The target was a plasmid stabilization system protein from Sphaerospermopsis, possibly a single domain of it.

Target sequence: MNIAWTPKSLRSFKRLIRKYPNLRPLIEQTLLQLAEDPFYPSLRTHKLKGELANVWSCSIDYNYRILFEFVENTEDQQEAILLLNLGTHDEVY

Starting nanobody, numbered sequentially along the chain: EVQLVESGGGLVQAGESLRLSCAASGSSFSFAAMGWYRQPPGKQREGVAAIFSNGNTEYAESVKGRFAISKANAKNTVYLQMNSLRPEDTAVYYCKVDSLSGDYWGQGTQVTVSS

The predicted pose of the binder on its target:
């Protein structure tokens, strides 16, 4: 699956790696795994409830999450993963 | 490593159009956004336009309605269509790529708009 970025998710990524440079390889590895198989067990992927019903969450590590949704890529009409936010549990919810 | 090849700059009269292009080498998975910055004579570099891998675009207020950014995903290429050019658009225009591995800049291309 292709990964697509929003302005918000790119800003969040840059903020995180500026503050915590060692997080970059973990984020890269998580995104590679998410693109290959979004339901790989270590990702602990789950769908959010309530106001965020179309939003999914996966784990980078104990403290950090990626929020995303599944979307159709407009060019090739293939399913893609749209990154909505990255950060701690409190920062992304 | 990402390499950027810019083209399309030049000298034009006010009111005319130019189209800039920038081809980026590298994995499309790693590209989060592509865009254009410019450095007017004697001024600091400023953002002009960006296109995110989700298709969203952002523009500097001074160019809204006149400039249009687009991309060709299969070629990792970004375009800047610059219409209704004004002398104040005179600058060196730089392509930029935001990626997971870092930020990359082109060498710049001169755009000169005479009155």
């Amino acid at each position: 699956m292709n990964i697509a970025w929003t302005p918000k998710s790119l800003r969040s990524f840059k903020r995180l790696i500026r503050k915590y440079p060692n997080l970059r390889p973990l984020i890269e590895q998580t995104l590679l795994q998410l693109a290959e198989d979004p339901f790989y067990p270590s990702l602990r992927t789950h769908k959010l409830k309530g106001e965020l019903a179309n939003v999914w969450s996966c784990s980078i590590d104990y403290n950090y999450r990626i929020l995303f949704e599944f979307v159709e890529n407009t060019e090739d009409q293939q399913e893609a993963i749209l990154l909505l936010n990255l950060g701690t549990h409190d920062e992304v919810y | 490593e990402v390499q950027l090849v810019e083209s399309g700059g030049g000298l034009v009269q006010a009111g005319e159009s130019l189209r800039l292009s920038c081809a980026a080498s590298g994995s499309s998975f790693s590209f989060a956004a592509m865009g254009w910055y410019r450095q007017p004579p004697g001024k600091q570099r400023e953002g002009v336009a960006a296109i995110f891998s989700n298709g969203n675009t952002e523009y500097a207020e001074s160019v809204k309605g006149r400039f249009a950014i687009s991309k060709a995903n299969a070629k990792n290429t970004v375009y800047l269509q610059m219409n209704s050019l004004r002398p104040e658009d005179t600058a060196v225009y730089y392509c930029k790529v935001d990626s997971l591995s870092g930020d990359y800049w082109g060498q710049g291309t001169q755009v000169t708009v005479s009155s």

The site comprised the target's N-terminal loop (I3 to T6), helical residues from P7 to K14 and from R24 to A35, and the outlying E75 and L82. All structures and effects on binding were computed from a model's assessment of the interface, and none was measured.

Trial 1 combined N54Y in CDR2 with S99E in CDR3. N54 had made a backbone-to-backbone hydrogen bond with target W5 and lain against W5, T6 and L82, while S99 had grazed target F13 and R24. The predicted outcome for binding was a steep decline. The variant could not be placed reliably on the target, so the effects of the bulky ring and the added charge could not be separated.

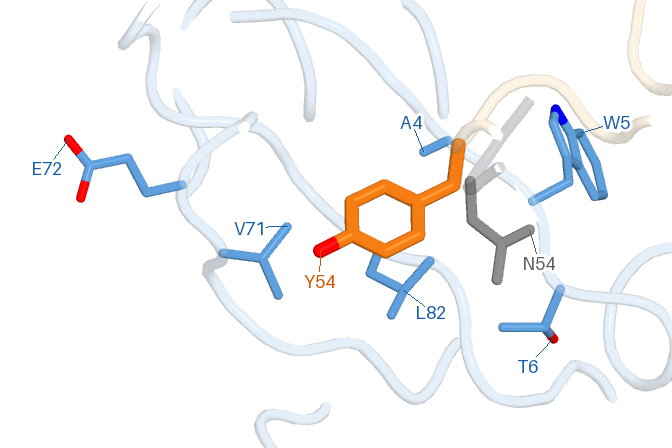
N54Y near target W5, T6 and L82, with the old side chain gray, the new one orange and target residues blue. Dashes in these pictures mark polar contacts in a single prediction; a bond that most other predictions lack is treated as absent in the text.

Trial 2 made N54L alone, replacing the same asparagine beside target W5. The variant was predicted to bind less strongly than the running best, still the starting design. Leucine touched target A4 and L82 but lacked the backbone hydrogen bond. Binder F52 also lost target L10, and N56 and E58 lost target P7, suggesting that the branched, nonpolar side chain had shifted CDR2.

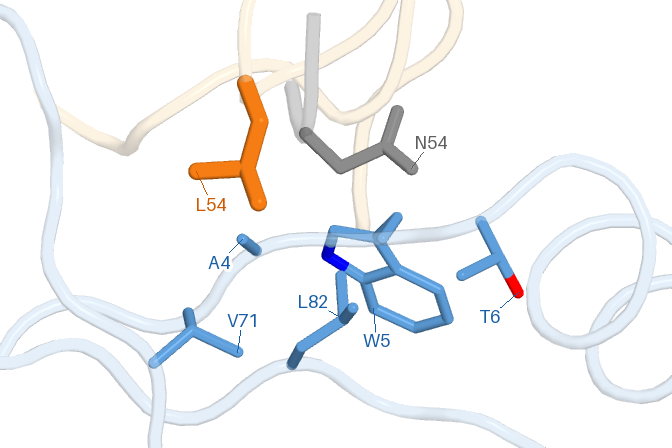
N54L near target A4, W5 and L82.

Trial 3 made A32I in CDR1, where alanine had touched target W5 and L10. The variant was expected to gain affinity and became the running best. Isoleucine kept those contacts and reached target F13, probably filling hydrophobic space that a methyl group had left empty.

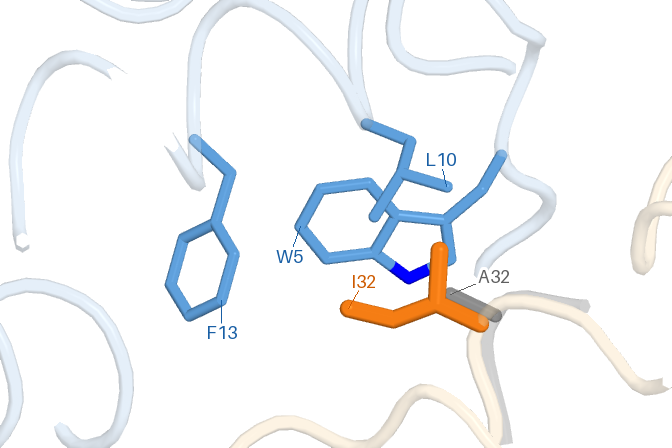
A32I with target W5, L10 and F13.

Trial 4 paired I32L with F52D. I32 had nestled among target W5, L10 and F13, and F52 in CDR2 had covered target T6, P7 and L10. Predicted affinity fell sharply. No dependable pose emerged. A carboxylate would be costly to bury against proline and leucine, although the pairing left its share uncertain.

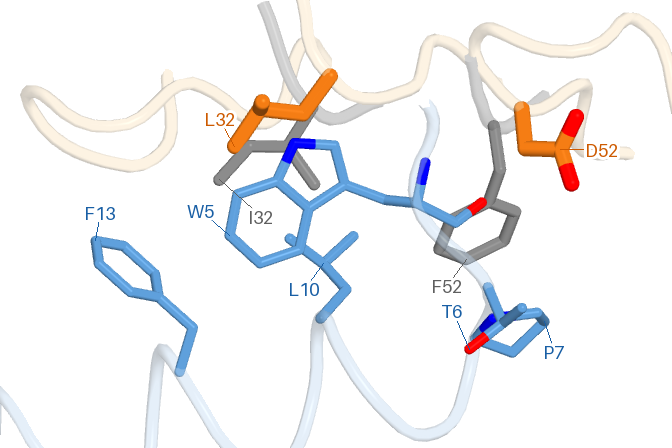
I32L and F52D near target W5, P7, L10 and F13.

Trial 5 combined F52K with S101N, replacing the ring over target P7 and L10 and a CDR3 serine that had only brushed target R24 and E28. Upon these substitutions, the complex was predicted to form far less readily. Its arrangement was again uncertain. A positive charge may have suited that nonpolar patch no better than a negative one, though S101N could have contributed.

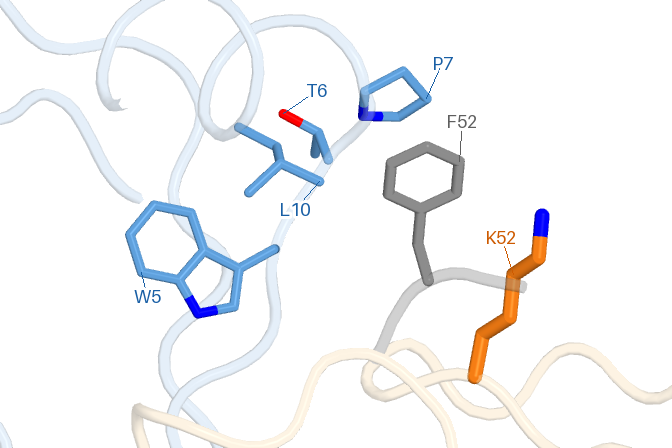
F52K near target T6, P7 and L10.

Trial 6 made F29Y in CDR1, where phenylalanine had rested against target I3, L31 and L32. The modeled complex suggested that this loosened binding relative to the running best. Tyrosine held no lasting contact with the target, perhaps because its hydroxyl was poorly accommodated among those aliphatic side chains.

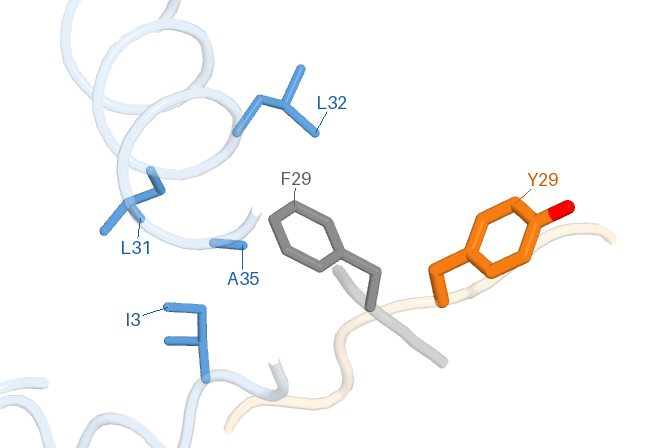
F29Y near target I3, L31 and L32.

Trial 7 changed both phenylalanines through F29H and F52M, the first from beside target I3, L31 and L32 and the second from over T6, P7 and L10. The computed result was a large decline in binding. Histidine only skimmed target N2 and I3, while methionine kept P7 and L10. Binder N54 lost its hydrogen bond to target W5 and its contacts with T6 and L82, so the disturbance apparently spread along CDR2.

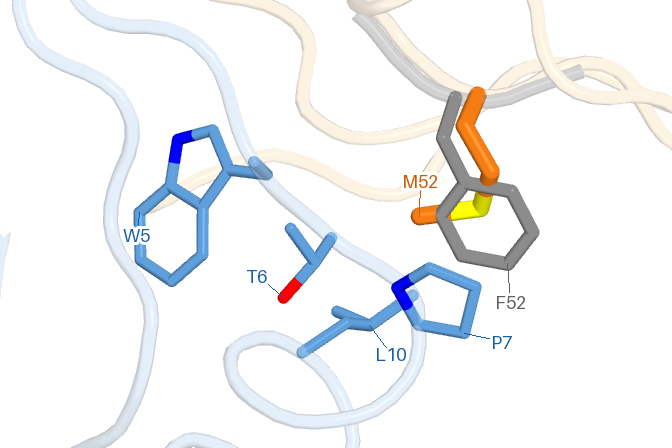
F52M with target T6, P7 and L10.

Trial 8 made I32V, shortening the side chain that had spanned target W5, L10 and F13. The variant was predicted to bind much less strongly than the running best. Like the original alanine, valine touched W5 and L10 but missed F13. Reach therefore seemed to matter, though that contact alone hardly explained so large a drop.

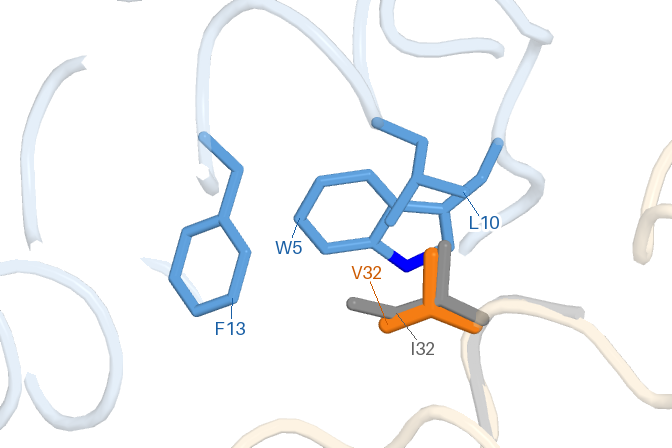
I32V with target W5, L10 and F13.

Trial 9 paired F29K with I32L, at the CDR1 positions that had met target I3, L31 and L32 and target W5, L10 and F13, respectively. The variant was expected to keep roughly the affinity of the running best, which stayed in place. The new leucine retained isoleucine's contacts, including F13, consistent with a need for sufficient nonpolar length. Lysine found no stable partner. The contacts did not explain why losing F29 was tolerated here when F29Y had been unfavorable.

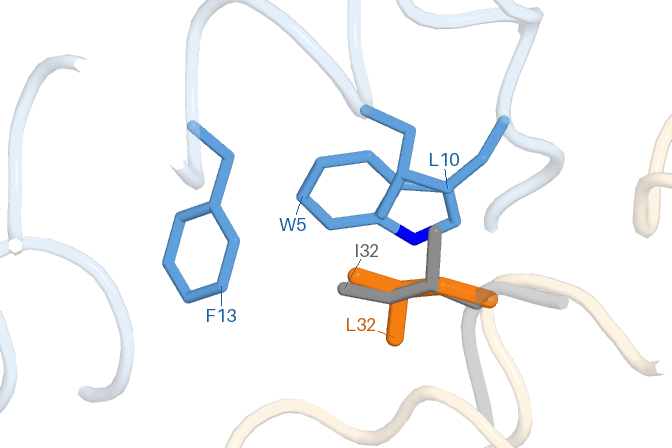
I32L with target W5, L10 and F13.

Trial 10 combined F52M with N56Q in CDR2, where both original residues had touched target P7, and F52 also T6 and L10. Predicted affinity went down steeply. The model gave no trustworthy placement. Flexible methionine may have been a poor stand-in for a flat ring against proline, but the longer glutamine could also have interfered.

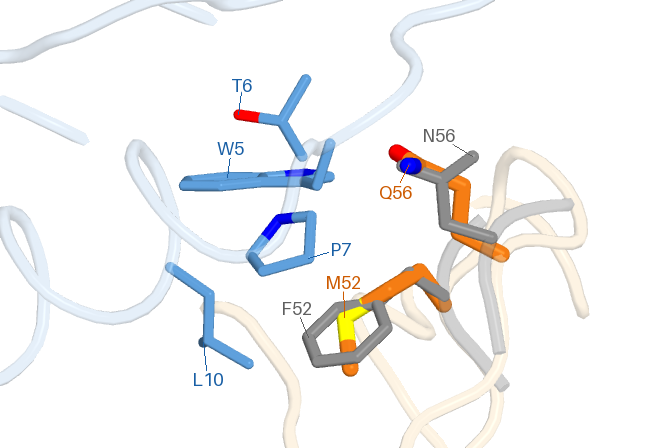
F52M and N56Q near target T6, P7 and L10.

Trial 11 combined S53T with S101Y. S53 in CDR2 had hydrogen-bonded to the backbone of target W5, and S101 had lain just within reach of target R24 and E28. With these substitutions, the modeled complex formed more readily, and both were carried forward alongside A32I. Threonine preserved the hydrogen bond, while tyrosine lay against target E28 and hydrogen-bonded to it. Binder F29 lost target I3. The tyrosine's new interactions offered a plausible explanation, but neither substitution was tested alone.

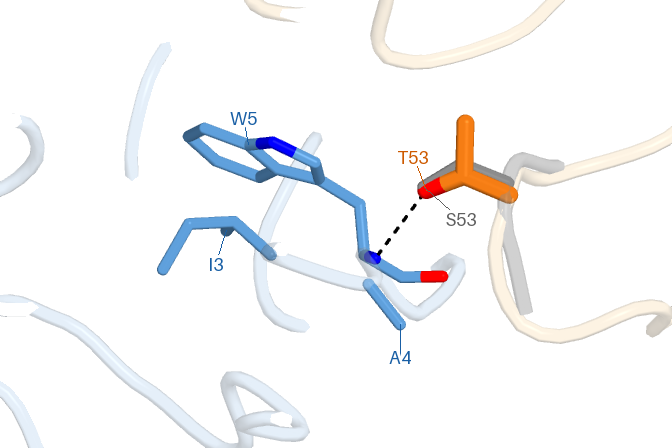
S53T beside target I3, A4 and W5.

Trial 12 paired F29M with F52V. F29 had by then touched target L31 and L32, and F52 had still covered T6, P7 and L10. The modeled complex suggested much looser binding than for the running best. Methionine had no persistent contact, and valine met target W5, T6 and P7 but missed L10. Binder E58 lost target P7 and D98 lost target L10, suggesting that the smaller side chains left this surface less well covered.

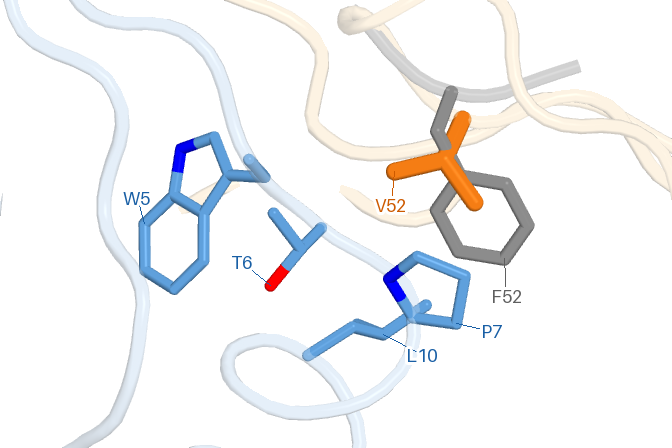
F52V with target W5, T6 and P7.

Trial 13 made D103H in CDR3, replacing an aspartate that had formed a salt bridge with target K14. The predicted effect on binding was a large decline. Histidine did not stay in contact with the target, and binder D98 no longer lay against target L10 or K14. The negative charge had probably helped hold CDR3 against the helix, which a mostly neutral histidine could not do.

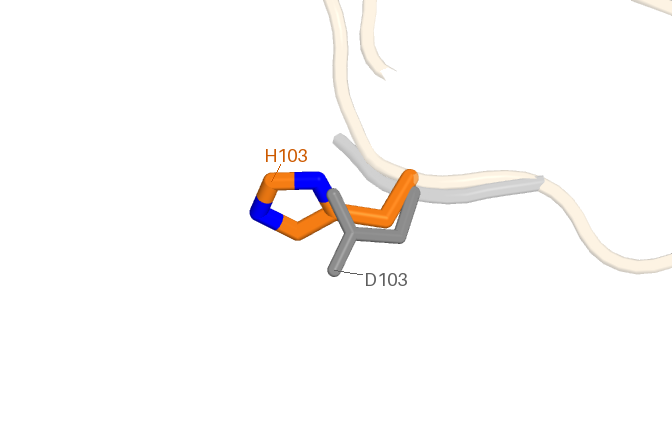
D103H, with the old binder laid onto the new pose and no target residue close enough to be drawn.

Trial 14 combined E58D with D98A. E58 in CDR2 had touched target P7, while D98 had contacted target L10 and formed a salt bridge with K14. The variant was predicted to bind far less strongly than the running best. It had no reliable pose. Removing another acidic partner of K14 was a likely cause, although the shorter side chain at binder position 58 may also have mattered.

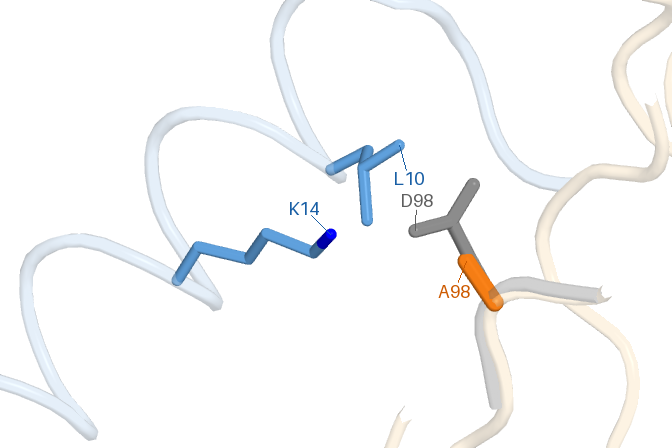
D98A near target L10 and K14, with the variant laid onto the earlier design's pose.

Trial 15 made T53R, replacing the threonine hydrogen-bonded to the backbone of target W5. The variant was expected to lose much of its affinity. The model could not settle on a bound arrangement. Serine and threonine had both offered a hydroxyl close to the main chain, and long, charged arginine probably could not fit the same space.

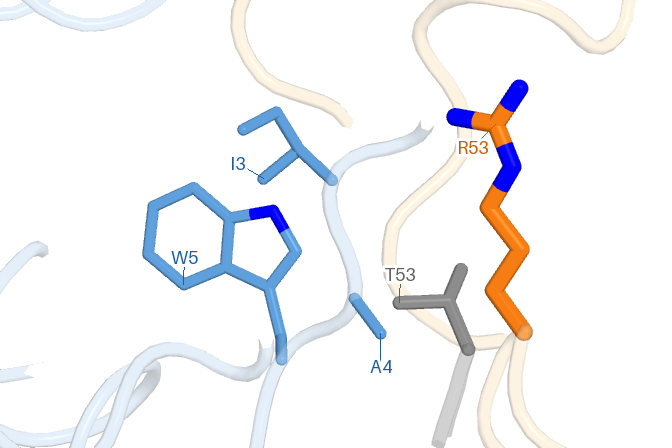
T53R near target I3, A4 and W5.

Trial 16 paired N54S with L100I. N54 had bonded backbone to backbone with target W5 and touched W5, T6 and L82. L100 in CDR3 had met target W5, F13 and L31, with a backbone hydrogen bond to R24. Predicted affinity went up, and both substitutions were kept. Serine retained the backbone pairing, added a hydrogen bond to the W5 backbone and touched target A4 and T6. Isoleucine kept W5, F13 and the R24 bond but lost L31, and binder D98 fitted less closely against target K14. A small polar residue plausibly suited position 54 better than leucine or tyrosine, though its contribution was not isolated.

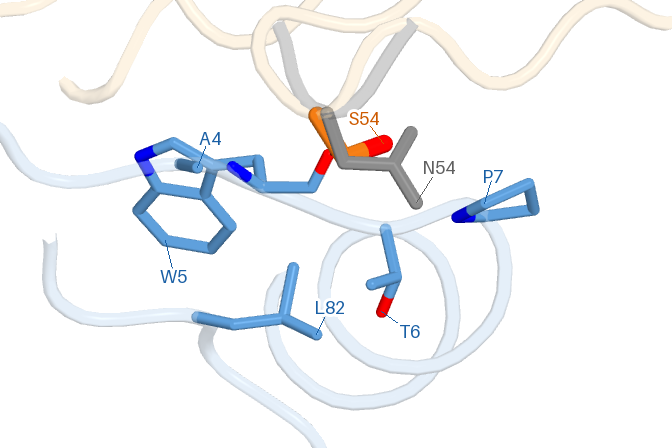
N54S with target A4, W5 and T6.

The best design overall carried A32I, S53T, N54S, L100I and S101Y, and was predicted to bind far better than the starting nanobody, with a confidently modeled interface.

Final sequence: EVQLVESGGGLVQAGESLRLSCAASGSSFSFIAMGWYRQPPGKQREGVAAIFTSGNTEYAESVKGRFAISKANAKNTVYLQMNSLRPEDTAVYYCKVDSIYGDYWGQGTQVTVSS

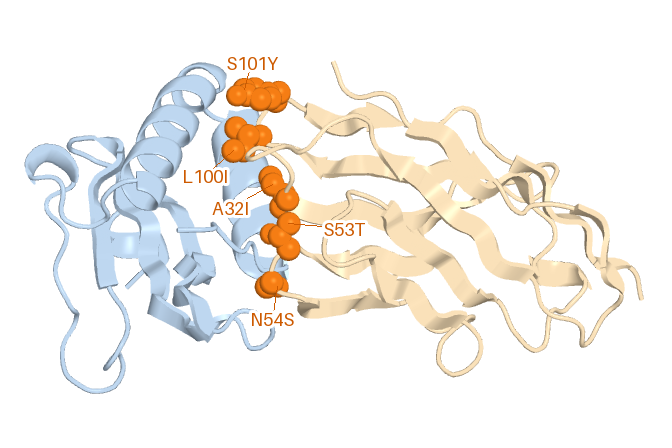
The whole final complex, with the target pale blue, the binder pale orange and side chains that differ from the start as orange spheres.

The predictions favored a binder that covered the target's hydrophobic W5, L10 and F13 with aliphatic side chains at positions 32 and 100. Position 32 needed enough length to reach F13, as isoleucine and leucine did. Phenylalanine was favored at binder position 52, over target P7 and L10, since every replacement fared badly, though always in a pair. Binder F29 suited target L31 and L32, but the evidence for needing it was mixed.

Around that core, the predictions favored small hydroxyl-bearing residues at binder positions 53 and 54 along the target W5 backbone, aspartates at 98 and 103 facing target K14, and, more tentatively, tyrosine at 101 against target E28. The final model also linked binder E58 to target R11 by a salt bridge and binder N73 to target E75 by a hydrogen bond. The changes to avoid, on these predictions, were bulky residues at binder positions 53 and 54, a short side chain at 32, a charge at 52, and removal of the acids beside target K14.